# Minibinder mutants against a Nocardia DUF4254 protein

The target is a DUF4254 domain-containing protein from Nocardia, possibly a single domain of it.

Target sequence: MLWFGHDLAVLHEKRLVGRGGTGPDTDPTSIVENKRRRIELVMAIDDWIVRNLPQHRLGATLHTETVGSVIDRLAEASVRAHHALMTLDANNEMLHSAWHHLAELSDAYDDLVRDVLAGRRRLPAW

Starting binder: MEREREREREREIRRELLYLRLGAVFALVFLMVKEAAERLKDPGIDPERAEELKESARRIFSSANKSMEENGLPTFDEEEFEAELERIR

Backbone model:
């Protein structure tokens, strides 16, 4: 599973650089292919979850977002926080907002995992 | 026997979900803090802004280390991490 998370982060990095530059990653075909690859990775994560995750307990609270979707958002937040660090002024509100957001999403993911494995939360079924 | 197999499977799943997170976050929060220290050496940084960045970094690092410990995995060096944070003004 490490490589799914990593590959999502790489795809977000390419997307972010492509928006700000004139390199090959700004081509419309590359943008569409990047999105397709991210969707495929999200689906692969969710397929693994369905096959491997134990059954939840009766009365578990429904979480409205899949693990693959949560990880995609986390990967994006990580890339944005790093990019903001490298490009924005140290006093820029957007830099600090990006790092705070990454911290919030990291905590939320860790809590989701604990709750799902304990049977207190269940994930959306397709 | 069935109980032990079930516990082992749960530990494997928990570990894989942690790895998924580490891959997504680029697994190098303290490297990001080292880069922050380099970029934030400017004496013009607002002390309140510097402290906000440090606190966010501590939160991300602490959460990751707690998860590593819960999975029986080697944790990131807390002393080294705090030393890097002290370089942010």
């Amino acid at each position: 599973m490490l490589w799914f998370g990593h590959d999502l982060a790489v795809l977000h990095e390419k997307r972010l650089v492509g928006r700000g530059g004139t390199g090959p990653d700004t081509d419309p075909t590359s943008i569409v292919e990047n999105k397709r690859r991210r969707i495929e990775l999200v689906m692969a994560i969710d397929d693994w979850i369905v096959r491997n995750l134990p059954q939840h307990r009766l009365g578990a609270t429904l979480h409205t977002e899949t693990v693959g979707s949560v990880i995609d958002r986390l990967a994006e937040a990580s890339v944005r926080a790093h990019h903001a660090l490298m490009t924005l002024d140290a006093n820029n509100e957007m830099l600090h907002s990006a790092w705070h957001h990454l911290a919030e999403l990291s905590d939320a993911y860790d809590d989701l995992v604990r709750d799902v494995l304990a049977g207190r939360r269940r994930l959306p079924a397709w | 026997m069935e109980r032990e197999r079930e516990r082992e499977r749960e530990r494997e799943i928990r570990r894989e979900l942690l790895y998924l997170r580490l891959g997504a976050v680029f697994a190098l929060v303290f490297l990001m803090v080292k880069e922050a220290a380099e970029r934030l050496k400017d004496p013009g940084i607002d002390p309140e802004r510097a402290e906000e960045l440090k606190e966010s970094a501590r939160r991300i690092f602490s959460s990751a280390n707690k998860s590593m410990e819960e999975n029986g995995l080697p944790t990131f060096d807390e002393e080294e991490f705090e030393a890097e944070l002290e370089r942010i003004r």

Every structure and binding outcome here comes from computation, not experiment.

## Mutant 1

The binder swaps are E35->Y, R39->L and L40->Y. E35 hydrogen-bonds to target H82, R39 to the target's L85 backbone, and L40 touches target A90.

The mutant ranks lower than its parent, the starting design. The pose shifts and Y35 meets target M86, but L39 and Y40 find no lasting partner. Losing both hydrogen bonds may be the cost.

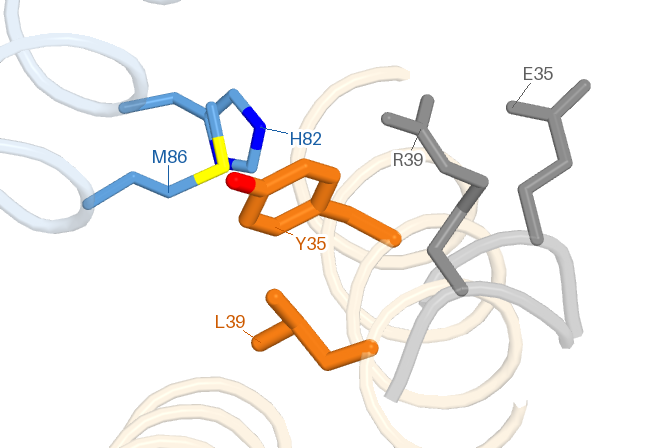
E35->Y and R39->L near target H82 and M86, with the old binder overlaid on the new pose (old side chains gray, new orange, target blue). These views use one predicted model apiece and draw its polar contacts as dashes; the description keeps to bonds found in a majority of the models.

## Mutant 2

R21->F replaces an arginine that touches target Y109 and pairs with D110. A57->M enlarges a residue facing target W99.

Together they are predicted to improve binding, and this becomes the parent. F21 lies against target L74, S106 and Y109, while M57 stays on W99. Added hydrophobic contact plausibly outweighs the lost salt bridge.

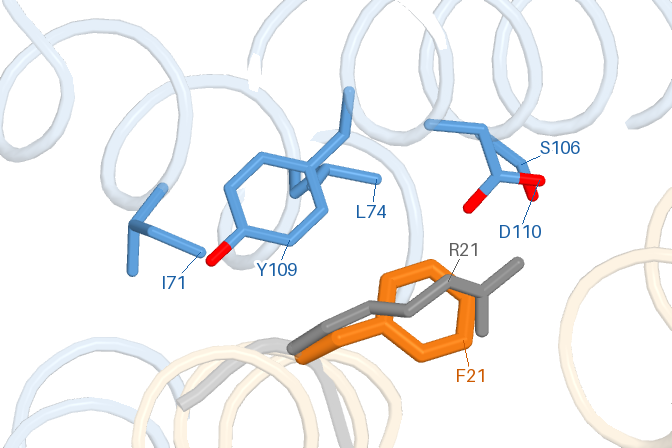
R21->F among target I71, L74, S106, Y109 and D110.

## Mutant 3

L40->F and S56->N alter residues touching target A90 and W99, respectively.

The pair is predicted to be deleterious. F40 adds target L85 and N56 adds H100, but the pose shifts and binder E16 loses target M1. The local gains may not cover losses elsewhere.

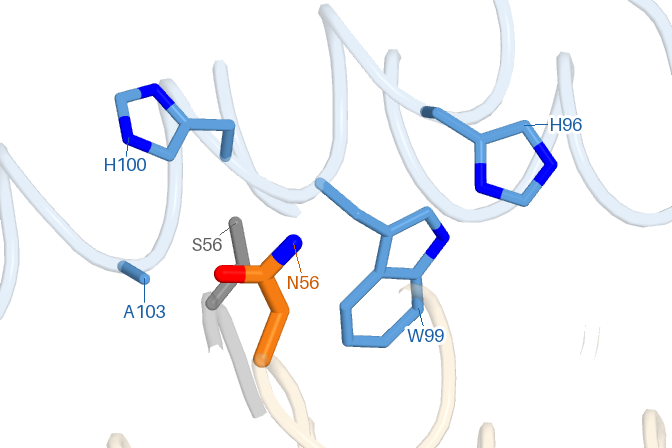
S56->N near target H96, W99, H100 and A103.

## Mutant 4

This mutant combines L17->E, L20->V, R59->M and I60->A. On the target, L17 touches V113 and L117; L20 touches M1, I45 and I71; R59 pairs with D107; and I60 meets W99, L102 and A103.

It ranks far lower, with no reliable placement on the target. Charging one hydrophobic contact and shrinking two others probably undermines both binder helices' grip.

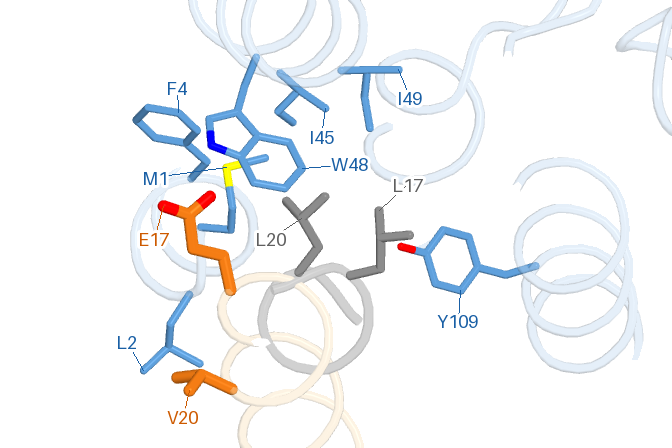
L17->E and L20->V, overlaid on the parent's pose, near target I45, W48, I49 and Y109.

## Mutant 5

The swaps are I13->F, M32->Q and R49->Y. I13 touches target W48, N52 and L53, M32 touches H82 and W99, and R49 contacts H96.

The combination is predicted to impair binding severely. The modelled complex is too uncertain to reveal which swap is responsible.

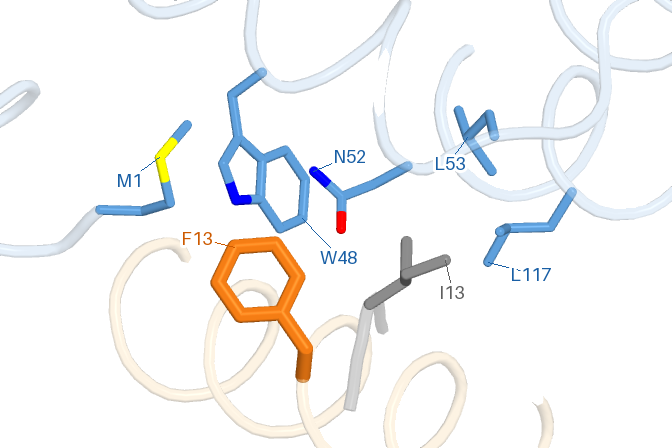
I13->F, overlaid on the parent's pose, near target W48, N52, L53 and L117.

## Mutant 6

L28->P changes a residue with no persistent partner. With it come M32->Q, facing target H82 and W99, and S56->N, facing W99.

This set ranks higher and is carried forward. P28 grazes target S78, Q32 keeps both neighbors, and N56 adds H100 and A103. Binder V25 also gains target L74 and L102, suggesting a closer fit. Q32 and N56 each appeared in a lower-ranked mutant, so context seems to matter.

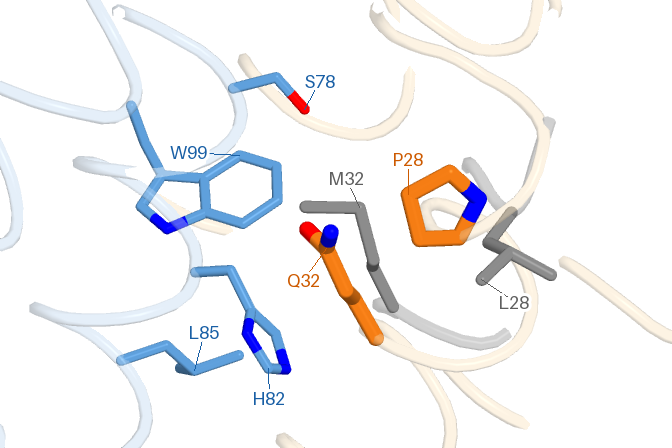
M32->Q and L28->P near target S78, H82, L85 and W99.

## Mutant 7

The swaps are E16->P, L17->Q, F21->H and K66->F. The old residues touch target W48, V113, the L74/S106/Y109 patch and R114, respectively.

Binding is predicted to be strongly impaired. On the target, P16 loses W48, Q17 turns to W48, H21 keeps only Y109, and F66 meets D110 and R114. Polar groups likely suit the hydrophobic sites poorly, and proline may distort the first helix.

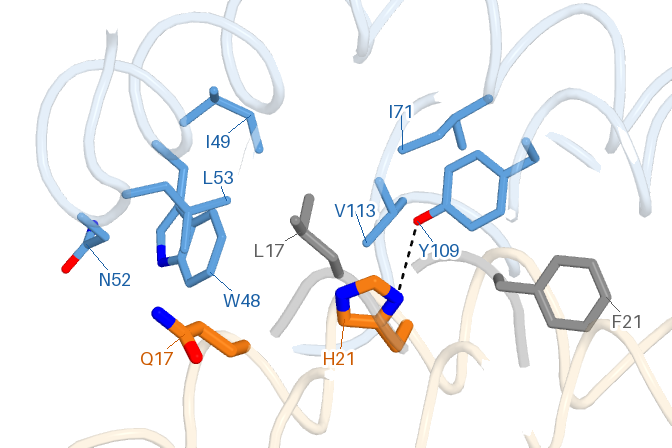
F21->H and L17->Q near target W48, I71, Y109 and V113.

## Mutant 8

R39->I replaces a hydrogen-bond donor to the backbone of target L85 and L88. R59->K alters a residue touching target A103 and pairing with D107.

The predicted effect is highly deleterious. I39 touches target L85 and M86, while K59 drifts out of contact. Isoleucine's side chain cannot hydrogen-bond, which may explain part of the drop.

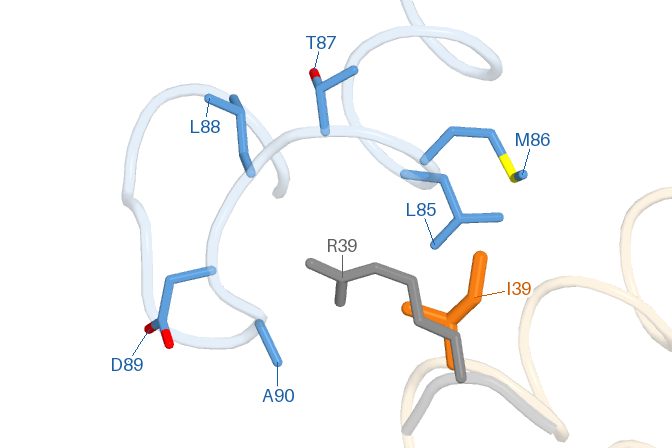
R39->I beside target residues L85 through A90.

## Mutant 9

E10->V, L17->M and G23->A change residues touching target L117, touching V113, and skimming G5, H6 and A9, respectively.

The mutant falls far below the parent. V10 only brushes target L117, yet M17 adds I49 and V67, and A23 meets L2, G5 and H6. These contacts do not explain the fall.

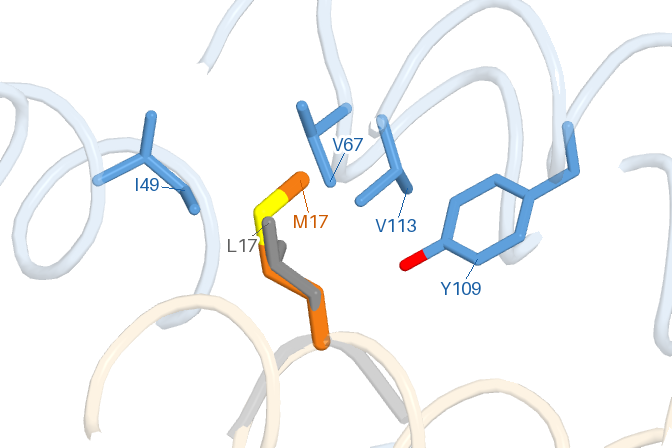
L17->M among target I49, V67, Y109 and V113.

## Mutant 10

L17->A, A36->G and R59->S shorten residues contacting target V113, L85 and A103/D107, respectively.

Predicted binding is severely impaired, and no dependable binding geometry emerges. Lost hydrophobic surface and a helix-loosening glycine could both contribute.

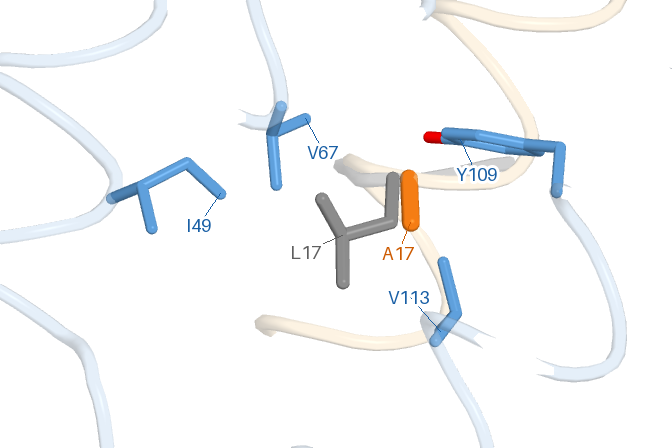
L17->A near target I49, V67, Y109 and V113.

## Mutant 11

L40->V shortens the residue touching target A90. D46->P alters a loop residue whose backbone hydrogen-bonds to target N91.

The pair ranks lower. V40 touches target L85 instead, and P46 meets N91 without the hydrogen bond, perhaps because proline lacks a backbone NH. Binder R49 also loses its bond to target H96.

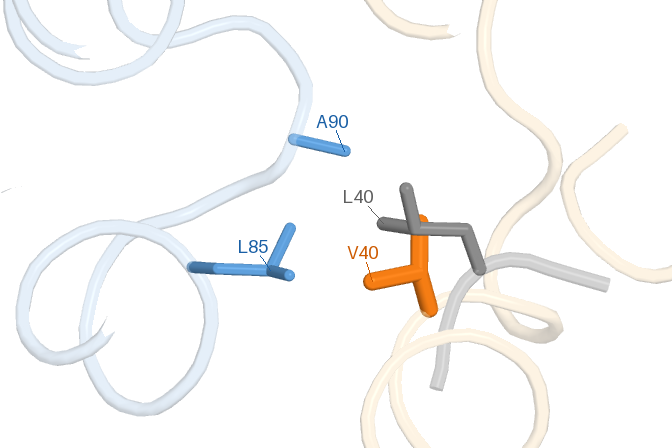
L40->V near target L85 and A90.

## Mutant 12

The swaps are R14->E, A36->V and E70->Y. R14 touches target L117, A36 touches L85, and E70 pairs with R114.

They are predicted to be strongly deleterious. E14 keeps target L117, V36 adds W99, and Y70 disengages. Binder L40 loses target A90, so crowding by the neighboring valine may compound the lost salt bridge.

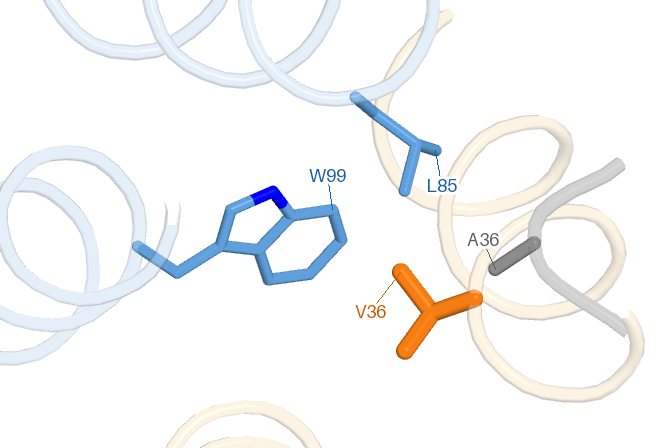
A36->V near target L85 and W99.

## Mutant 13

This mutant carries E10->R, P43->Q, S63->A and K66->R. E10 touches target L117, P43 has no regular partner, S63 skims target S106 and D110, and K66 lies against R114.

The set is predicted to be beneficial and becomes the parent. R10 and Q43 hydrogen-bond to the backbone of target L117 and A90, respectively, while A63 makes only light contact. R66 remains near target R114 but pairs with D110. The new polar links probably share the credit.

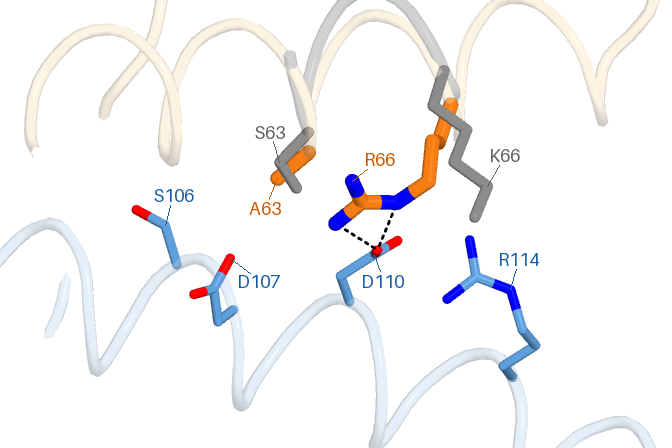
K66->R and S63->A near target S106, D107, D110 and R114.

## Mutant 14

The swaps are I13->F, E16->Q and R59->V. On the target, I13 sits among W48, N52, L53, P54 and L117; E16 touches W48 and hydrogen-bonds to M1; and R59 touches A103 and pairs with D107.

Predicted binding improves, giving a new parent. F13 adds target I49, perhaps filling its pocket better, although it also appeared in mutant 5. Q16 and V59 keep their neighbors without the polar bonds, so the salt bridge at binder position 59 seems dispensable.

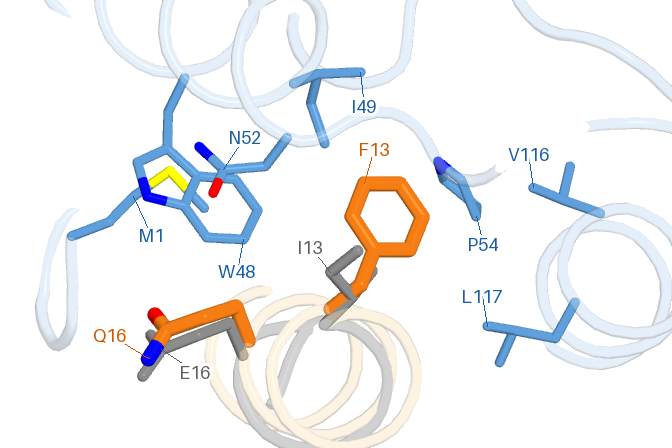
I13->F and E16->Q near target M1, W48, I49, P54 and L117.

## Mutant 15

F21->I, I45->V and R66->V shrink residues that touch target L74/S106/Y109, touch A90, and pair with D107/D110, respectively.

The ranking drops sharply. I21 trades target S106 for I71, V45 keeps A90, and V66 loses contact. Binder G23 also loses its backbone bond to target H6. Removing both the ring and the salt bridges is a plausible cause.

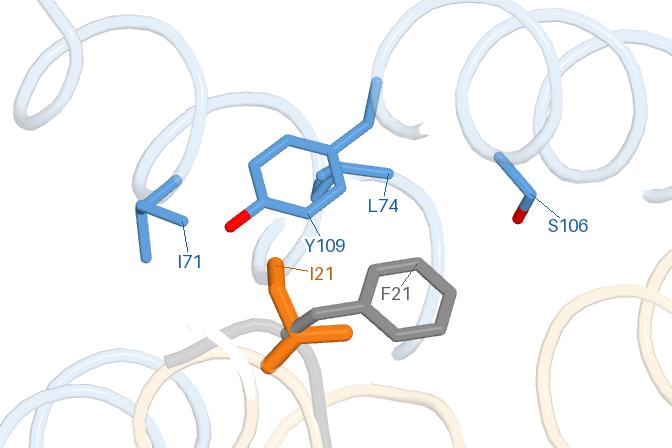
F21->I among target I71, L74, S106 and Y109.

## Mutant 16

The swaps are Y19->R, R49->Y and R66->E. Y19 touches target L2, R49 touches H96 and pairs with E93, and R66 pairs with D107 and D110.

These are predicted to impair binding. R19 keeps target L2, and Y49 meets N91 and H96. E66 pairs with target R114 but sits near D110. The target's acidic residues likely prefer the arginines.

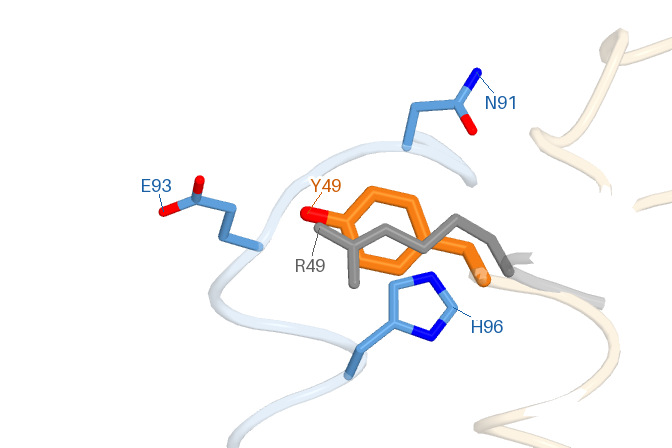
R49->Y near target N91, E93 and H96.

## Mutant 17

R10->Q and R39->F replace arginines that hydrogen-bond to the target backbone, at Q55/L117 and L85/M86/L88, respectively. I45->Q changes a residue touching target A90.

This mutant ranks lower. Q10 grazes target P54 and L117, F39 grazes M86, and Q45 keeps A90. Losing the arginines' hydrogen bonds, along with the binder loop's G44 bond to target N91, probably accounts for it.

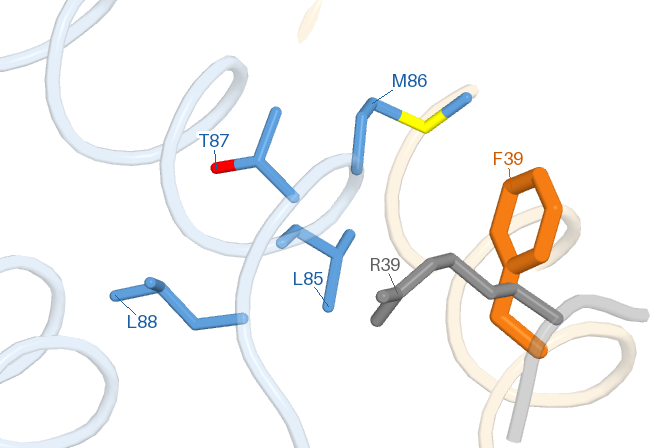
R39->F beside target L85, M86, T87 and L88.

## The best design and what this target favors

Mutant 14 is the best design and also carries the swaps from mutants 2, 6 and 13. It ranks far above the start, with a confidently predicted interface.

Final binder: MERERERERRREFRRQLLYLFLGAVFAPVFLQVKEAAERLKDQGIDPERAEELKENMRVIFSAANRSMEENGLPTFDEEEFEAELERIR

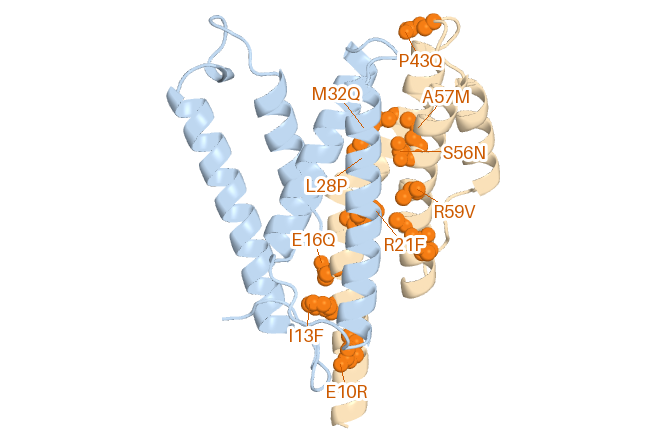
The final complex, with the target pale blue, the binder pale orange and changed side chains as orange spheres.

Swaps always came in groups, so single-position preferences are inferences. The predictions favor a hydrophobic face on the binder's first helix: F13 in the target's W48/I49/L53 pocket, L17 against target V67 and V113, L20 against target I45 and I71, and F21 against target L74 and Y109. On the second helix, binder N56, M57 and I60 surround target W99, with V59 on target A103.

Around this core, the predictions favor arginines. Binder R10 and R39 bond to the target backbone, while R49 and R66 pair with target E93 and D107/D110. Binder E70 complements target R114.

They disfavor polar or smaller replacements in the core, nonpolar residues at binder position 39, and proline at 46. Every mutant that replaces binder L17, F21, A36, R39 or L40 ranks lower, even when it adds contacts.